# Shaping an antibody interface against a staphylococcal protein

The target is an N-acetyltransferase domain-containing protein from Staphylococcus. Its binding site is largely helical, with aromatic and aliphatic side chains set among many charged ones.

Target sequence: MFEIVKNKDMLSECFYIRREVFVKEQGVPLENELDSFEEESIHIIGYDKNHVPFACARFRPYNNAAKVERVAILKPYRKDGYGKTMMHAIERFAKDKGYNQLVLNAQVQAQGFYEKLGYIQTGPVFIEENIDHIKMYKNI

Starting antibody Fv: VH: QVQLQQSGGGLVQPGGSMKIFCAASGFDFEELQVDWVRQSPEKGLEWVAEITAAVAGGETYYAESVKGRFTITRDDSKSRMSLQMNSLRAEDTGIYYCSGQTLRGDYWGQGTTVTVSS VL: DIQLTQTPLSLPVSLGDQASISCRSSQSIQELYELFGIHWYLQKPGQSPKLLIYKVSERASGVPDRFSGSGSGTDFTLKISSVEAEDLGVYFCSQNARHLTFGGGTKLEIK

Predicted complex (target, then binder):
Amino acid sequence: MFEIVKNKDMLSECFYIRREVFVKEQGVPLENELDSFEEESIHIIGYDKNHVPFACARFRPYNNAAKVERVAILKPYRKDGYGKTMMHAIERFAKDKGYNQLVLNAQVQAQGFYEKLGYIQTGPVFIEENIDHIKMYKNI
Amino acid sequence: QVQLQQSGGGLVQPGGSMKIFCAASGFDFEELQVDWVRQSPEKGLEWVAEITAAVAGGETYYAESVKGRFTITRDDSKSRMSLQMNSLRAEDTGIYYCSGQTLRGDYWGQGTTVTVSS
Amino acid sequence: DIQLTQTPLSLPVSLGDQASISCRSSQSIQELYELFGIHWYLQKPGQSPKLLIYKVSERASGVPDRFSGSGSGTDFTLKISSVEAEDLGVYFCSQNARHLTFGGGTKLEIK
């Protein structure tokens, strides 16, 4: 079940998931993980059937689109189609907020996942945090 | 009530091995991250190792001073975690605490003393 | 790793005094709603550390309101508005943004 974050405790759960995935697993420096966009972003949290928080993302205004960032799923949950379900929920939430386009910077190893969801590459590969990325978008 | 109960410890010679335990009760153990923290007069409180919650992957991380010598494991069916300590050195002497972190709390065991001396 | 420096190392007080303990981090810790901020512990003789304050300013369950935490960036403070005998012991600050690190401790004792 995917929800918009409504309070401080839910936001702390997002930051916990991001630390486990980005800081511990991927080696992103801690000082780069939190940024000035946290307050303007709409945060999304996912809970499993036992109400365990396992996935998160955020989106924020970016020109005339919503920019999706910080997409993270705890390692044990990556094999059950939750990524697809989360992206569909984000698309619905962004559409309800009046957005007609999503943009994101995908890690190159995730490009195929986003392509199956209808995202289209725009622009060349670039490096961020020593990881290859590609900009993608989808009209919703 | 959430409780962490430690066992094991004692005197061991340099180069020896020892295993210490931390048993949890009163919470969902699969959601518990466990850290080992040791205390000595020379270094104060020093992080040793962690094993993440089973729901986060059960990943292990070690301080450089113990990497390759210590192994942390969890047994979720027994609500227990352990620290296997090999190739022990005098500087490993101290009081070892297990500390459990959940999304809802921070809990500590009572401590167990490990003394490495010839 | 984030290093934490506590001052003073020893803080002699009379019962009823106000006490203030400082913790300085080697890099910025600014997010008050972050799960992994600056925390404060009290360790009494022969006991394990006990959580007093988490996330800079949030009192743990059962902690009296005479304890307060504050700070931002690299500078953090624990205050005790009126010291009681049960408050004596060693105070540690800690952070858990990646893995636990601790300050060197401050001994609160009767002068």

Binder residues carry H: or L: for the heavy or light chain, and target residues have no prefix. Numbering is sequential along each chain. All structures, and all judgments of stronger, weaker or unchanged binding, are computed rather than measured.

Each design edits the parent sequence, meaning the best one so far.

## CDR-L1 and CDR-H2

Would you expect L:Y33E+L:E34W to loosen the binder's hold on the target?

Prediction: No, the hold is about unchanged, and the parent sequence stays. L:Y33 packs against F15, a contact that glutamate gives up. The neighboring tryptophan reaches L11 and F15 where L:E34 had no stable partner, so one ring may compensate for the other.

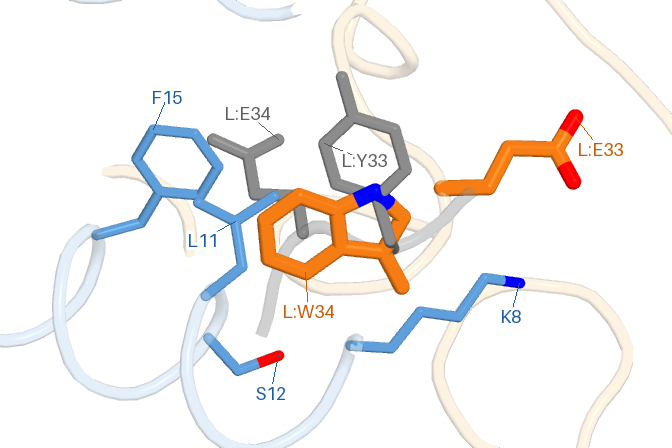
L:Y33E+L:E34W near L11 and F15, with old side chains in gray overlaid on the new pose, new ones in orange and target residues in blue. Throughout, dashed lines are the polar contacts of just the one model drawn; the discussion ignores those that don't recur across predictions.

What happens to binding in the H:V55T design?

Prediction: It likely goes up, and the edit joins the parent sequence. Both side chains rest against V52, so the contacts do not explain the gain. Threonine keeps valine's branched shape and adds a hydroxyl, which may suit polar surroundings.

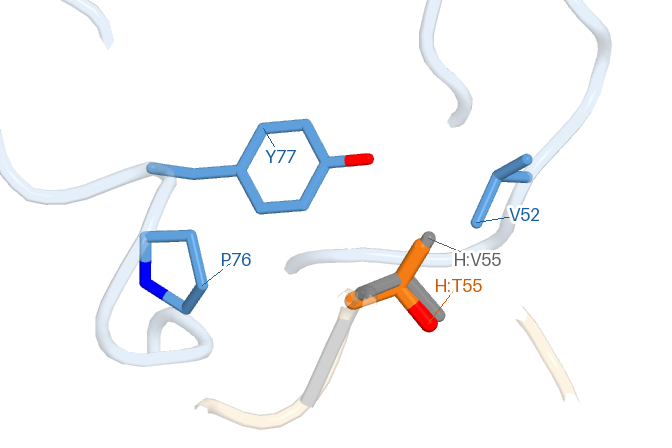
H:V55T beside V52, P76 and Y77.

Is L:L35A expected to strengthen or weaken binding?

Prediction: It should strengthen it, and the edit is carried forward. In the parent sequence, leucine lies against S12 and F15, which alanine only grazes. Removing bulk may let the surrounding loop settle more comfortably.

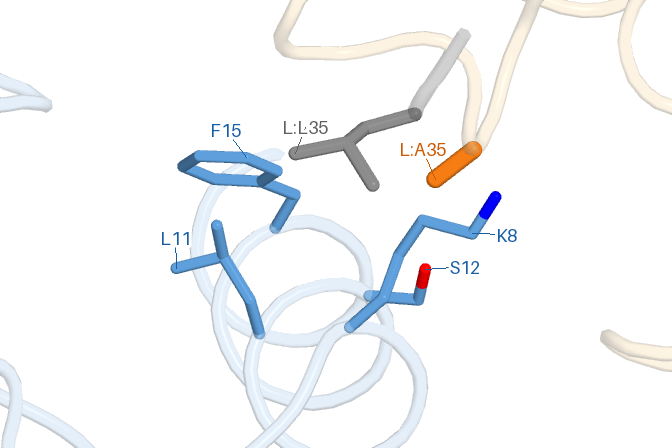
L:L35A with K8, L11, S12 and F15.

## CDR-H3 and the helix it faces

Can you tell whether H:R104F damages the interface?

Prediction: Yes, binding likely suffers greatly. The arginine forms a salt bridge with D9, whereas the phenylalanine design cannot be placed reliably on the target. An uncharged ring cannot replace that pairing, a plausible cause of the loss.

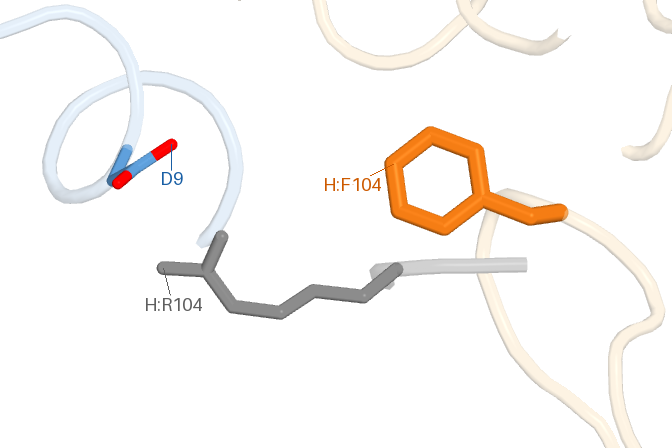
H:R104F near D9, overlaid on the parent sequence's pose.

What happens to affinity when H:L103T+H:R104Y is introduced?

Prediction: Modelled affinity falls sharply. H:L103 packs against E13 and Y16, but threonine keeps only Y16. Tyrosine touches D9 without arginine's salt bridge. A new contact between L:Q30 and L34 does not make up the loss, to which either edit could contribute.

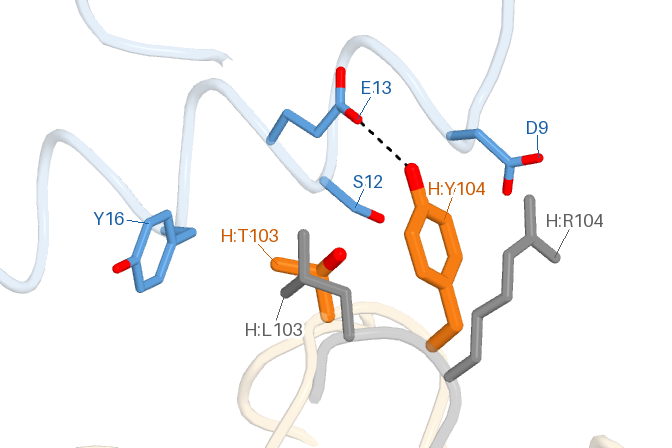
H:L103T+H:R104Y with D9, S12, E13 and Y16.

Suppose H:L103F were present. Would this be a poorer binder?

Prediction: Yes, likely a poorer one. Phenylalanine keeps leucine's contacts with E13 and Y16 and also reaches P53, but the salt bridge from H:R104 to D9 disappears. The larger ring may shift the loop away from that pairing.

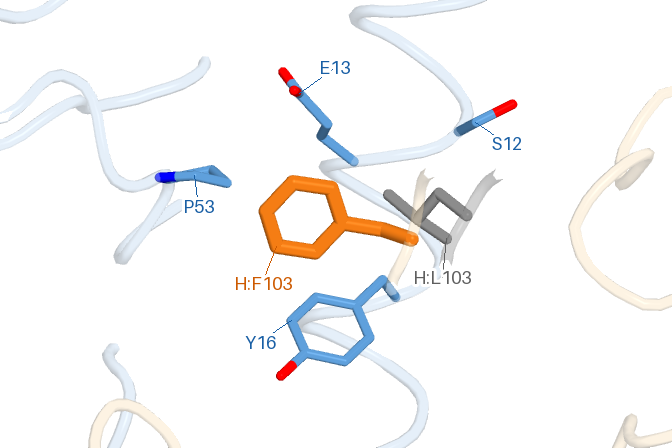
H:L103F among S12, E13, Y16 and P53.

## CDR-H2 and the CDR3 loops

Would you expect H:G57Y to loosen the binder's hold?

Prediction: Yes, the computed hold loosens greatly. Glycine just brushes P76, and with tyrosine no dependable bound structure emerges. The loop may need glycine's backbone freedom, or it may lack room for a ring.

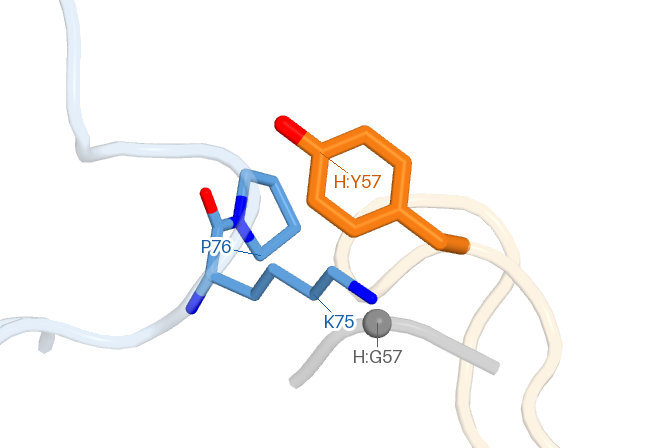
H:G57Y near K75 and P76, overlaid on the parent sequence's pose.

What happens to binding in the H:L103I+L:R98E design?

Prediction: It likely drops steeply. In the parent sequence, H:L103 meets E13 and Y16, while L:R98 lies against V23 and hydrogen-bonds to its backbone. The edited binder's placement is uncertain. Glutamate cannot donate a hydrogen bond as arginine does and may be repelled by this acid-rich site, though the design does not isolate it.

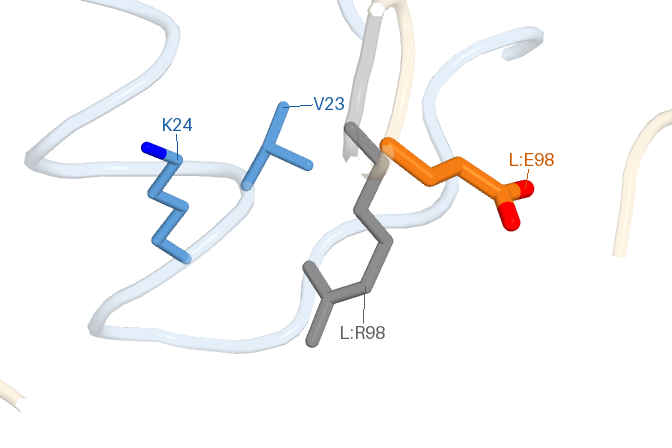
L:R98E near V23 and K24, overlaid on the parent sequence's pose.

Is H:A54W expected to strengthen or weaken binding?

Prediction: It should weaken it. Tryptophan, like alanine, only skims P76, so its bulk adds little packing. Elsewhere L:Q30 gains contact with L34 while H:E31 loses V52, suggesting an unhelpful shift in the fit.

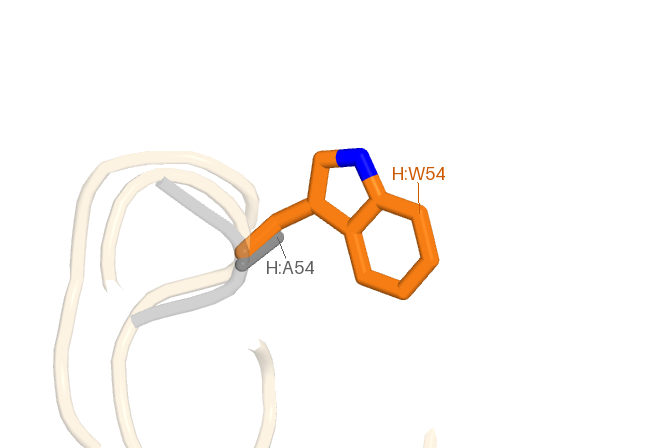
H:A54W, with no target residue close enough to be drawn.

## The surface around F15, Y16 and R19, and its flanks

Can you tell whether H:L103A+L:F36L damages the interface?

Prediction: Yes, binding likely suffers badly. Alanine loses the contacts with E13 and Y16. L:F36 touches F15 and R19, but its replacement keeps only R19. The salt bridge from H:R104 to D9 also goes. Together, the smaller side chains probably leave this helix poorly covered.

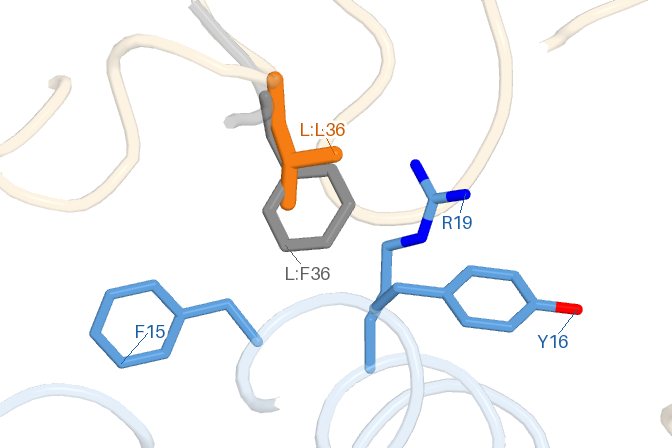
L:F36L facing F15, Y16 and R19.

What happens to affinity when L:K55N+L:N96W is introduced?

Prediction: Computed affinity falls a long way. L:K55 hydrogen-bonds to S12, and L:N96 has a backbone hydrogen bond with R19. The edited binder has no trustworthy docked position. Asparagine may be too short to reach S12, or tryptophan may crowd R19.

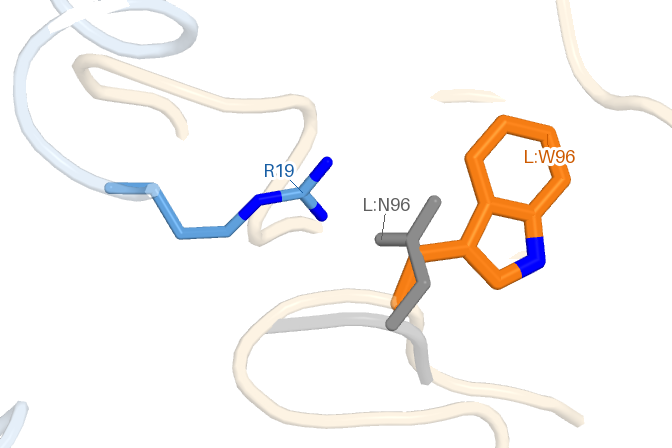
L:N96W near R19, overlaid on the parent sequence's pose.

Suppose H:L103I were present alone. Would this be a poorer binder?

Prediction: Yes, it is expected to be poorer. Isoleucine meets E13 and Y16 just as leucine does, so the contacts leave this unexplained. Branching closer to the backbone may fit less well. The larger loss with H:L103I+L:R98E suggests that L:R98E does additional harm.

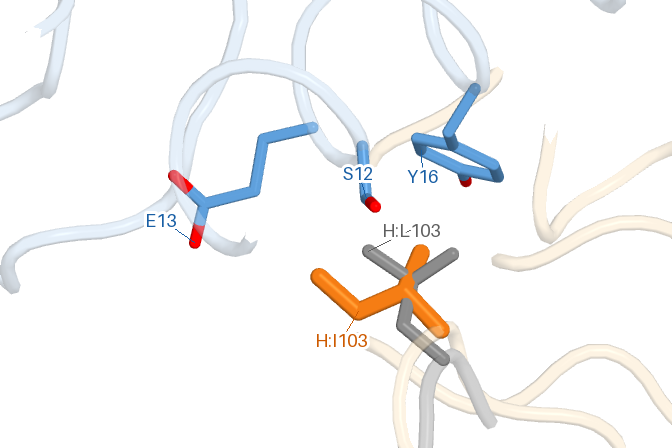
H:L103I with S12, E13 and Y16.

Would you expect H:G57P+H:R104D to loosen the binder's hold?

Prediction: Yes, the modelled hold loosens severely. The parent sequence has glycine lightly touching P76 and arginine paired with D9, while the new complex is too uncertain to read. Proline restricts the backbone, and aspartate would put like charges together. Either could be costly.

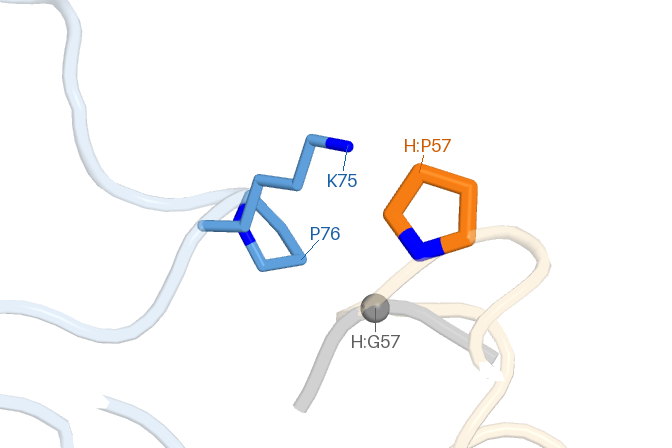
H:G57P near K75 and P76, overlaid on the parent sequence's pose.

What happens to binding in the L:F36V+L:A97E design?

Prediction: It likely goes far down. Before the edits, L:F36 packs against F15 and R19, and L:A97 against L30. Afterwards no reliable binding arrangement is found. Valine removes a broad aromatic face and glutamate brings charge to a hydrophobic contact, so both may contribute.

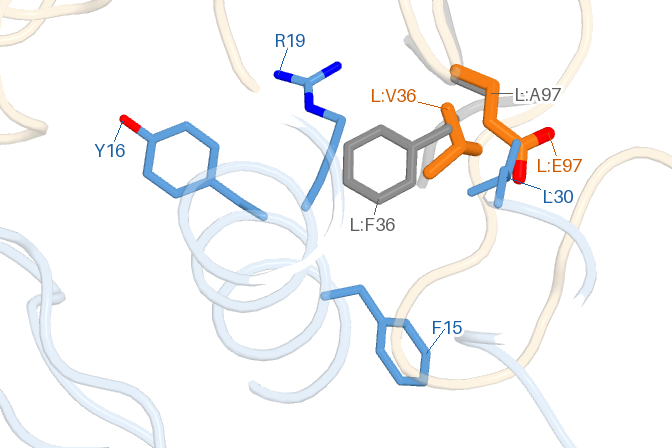
L:F36V+L:A97E with F15, Y16, R19 and L30, overlaid on the parent sequence's pose.

Is L:L32H expected to strengthen or weaken binding?

Prediction: Neither; predicted binding stays about the same, and the edit is not kept. Leucine touches E39, whereas histidine touches F15, and L:Q30 picks up L34. The old and new contacts seem to be of similar value.

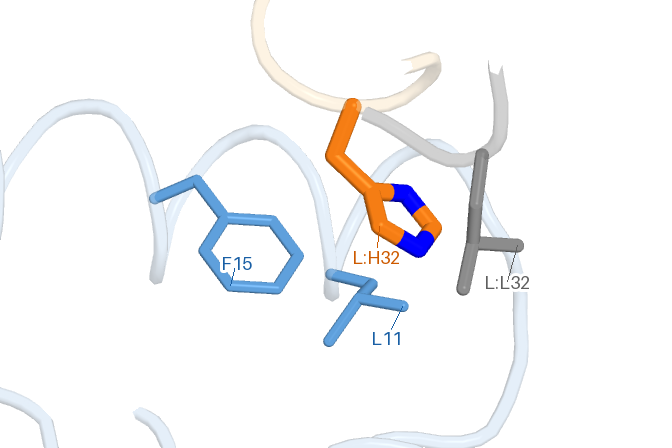
L:L32H near L11 and F15, with the old binder overlaid on the new pose.

Can you tell whether H:L103M damages the interface?

Prediction: Yes, binding likely suffers. Methionine preserves the packing against E13 and Y16, and L:Q30 gains L34, but H:R104 loses its salt bridge with D9. As with phenylalanine, a different shape here may disturb the neighboring arginine.

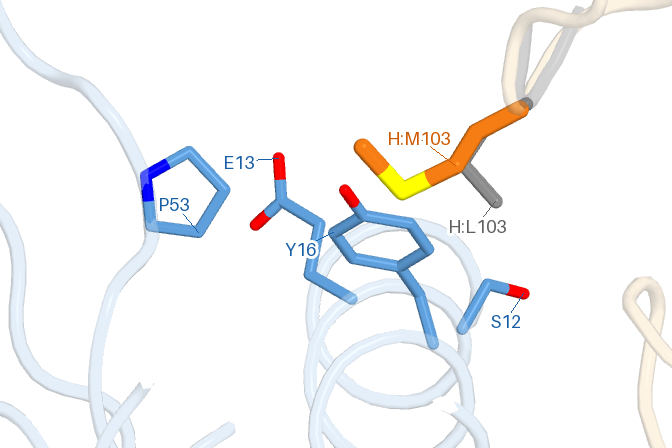
H:L103M among S12, E13, Y16 and P53.

What happens to affinity when H:V34M+L:A97V is introduced?

Prediction: Modelled affinity rises, and both edits enter the parent sequence. Neither H:V34 nor H:M34 makes lasting contact with the target. L:V97 keeps alanine's contact with L30 and offers more hydrophobic surface. L:Q30 gains L34 and L:L32 gains F15 and L34, while H:Y61 loses a hydrogen bond to the backbone of K24. Valine may improve the fit and methionine may act indirectly, but neither can be credited alone.

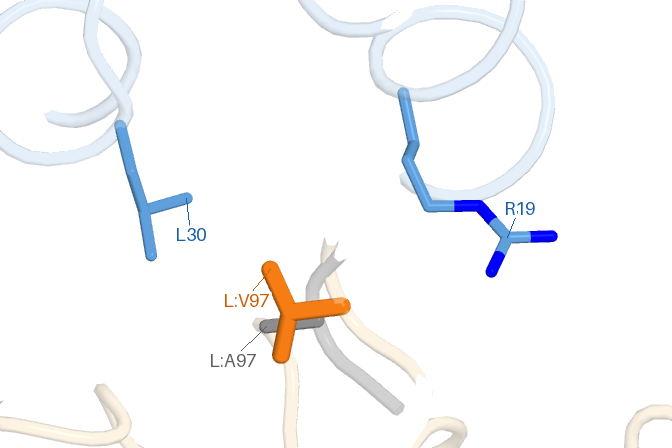
L:A97V beside R19 and L30.

## The whole interface

The best design carries H:V34M+H:V55T+L:L35A+L:A97V. It is predicted to bind far better than the starting antibody, and its interface is modelled with confidence.

Final sequence: VH: QVQLQQSGGGLVQPGGSMKIFCAASGFDFEELQMDWVRQSPEKGLEWVAEITAATAGGETYYAESVKGRFTITRDDSKSRMSLQMNSLRAEDTGIYYCSGQTLRGDYWGQGTTVTVSS VL: DIQLTQTPLSLPVSLGDQASISCRSSQSIQELYEAFGIHWYLQKPGQSPKLLIYKVSERASGVPDRFSGSGSGTDFTLKISSVEAEDLGVYFCSQNVRHLTFGGGTKLEIK

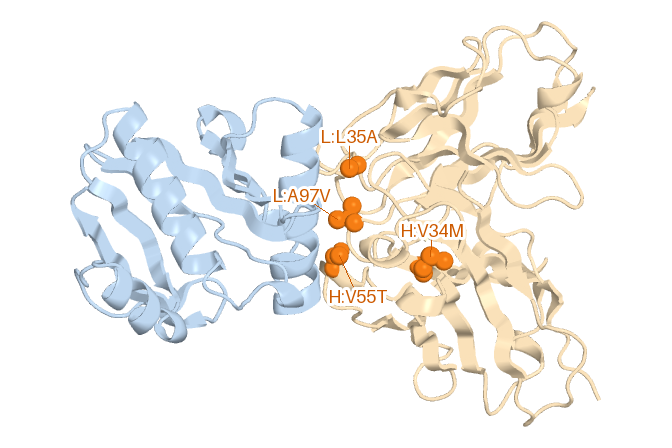
The final complex, with the target in pale blue, the binder in pale orange and side chains that differ from the start as orange spheres.

The predictions favor a positive charge at H:R104, opposite D9, with leucine at H:L103 against E13 and Y16. Hydrophobicity alone is not enough at that leucine, since phenylalanine, isoleucine and methionine all fare worse. The favored design also keeps aromatic L:F36 over F15, Y16 and R19, L:N96 bonded to R19 and L:R98 against V23, although the evidence for these comes from paired edits.

Polar contacts from H:Q33 and H:E50 to K24, and from H:E59 to K75, appear in both the starting and final models but are untested by edits.

Around these positions, the predictions favor modest side chains: threonine at H:T55, alanine at L:A35, glycine at H:G57 and, together with H:M34, valine at L:V97. The stretch from L:L32 to L:E34 tolerates the edits tried without improving. The predictions argue against large rings at H:A54 or H:G57, against edits that cost the D9 salt bridge and, more tentatively, against acidic residues in place of L:V97 or L:R98.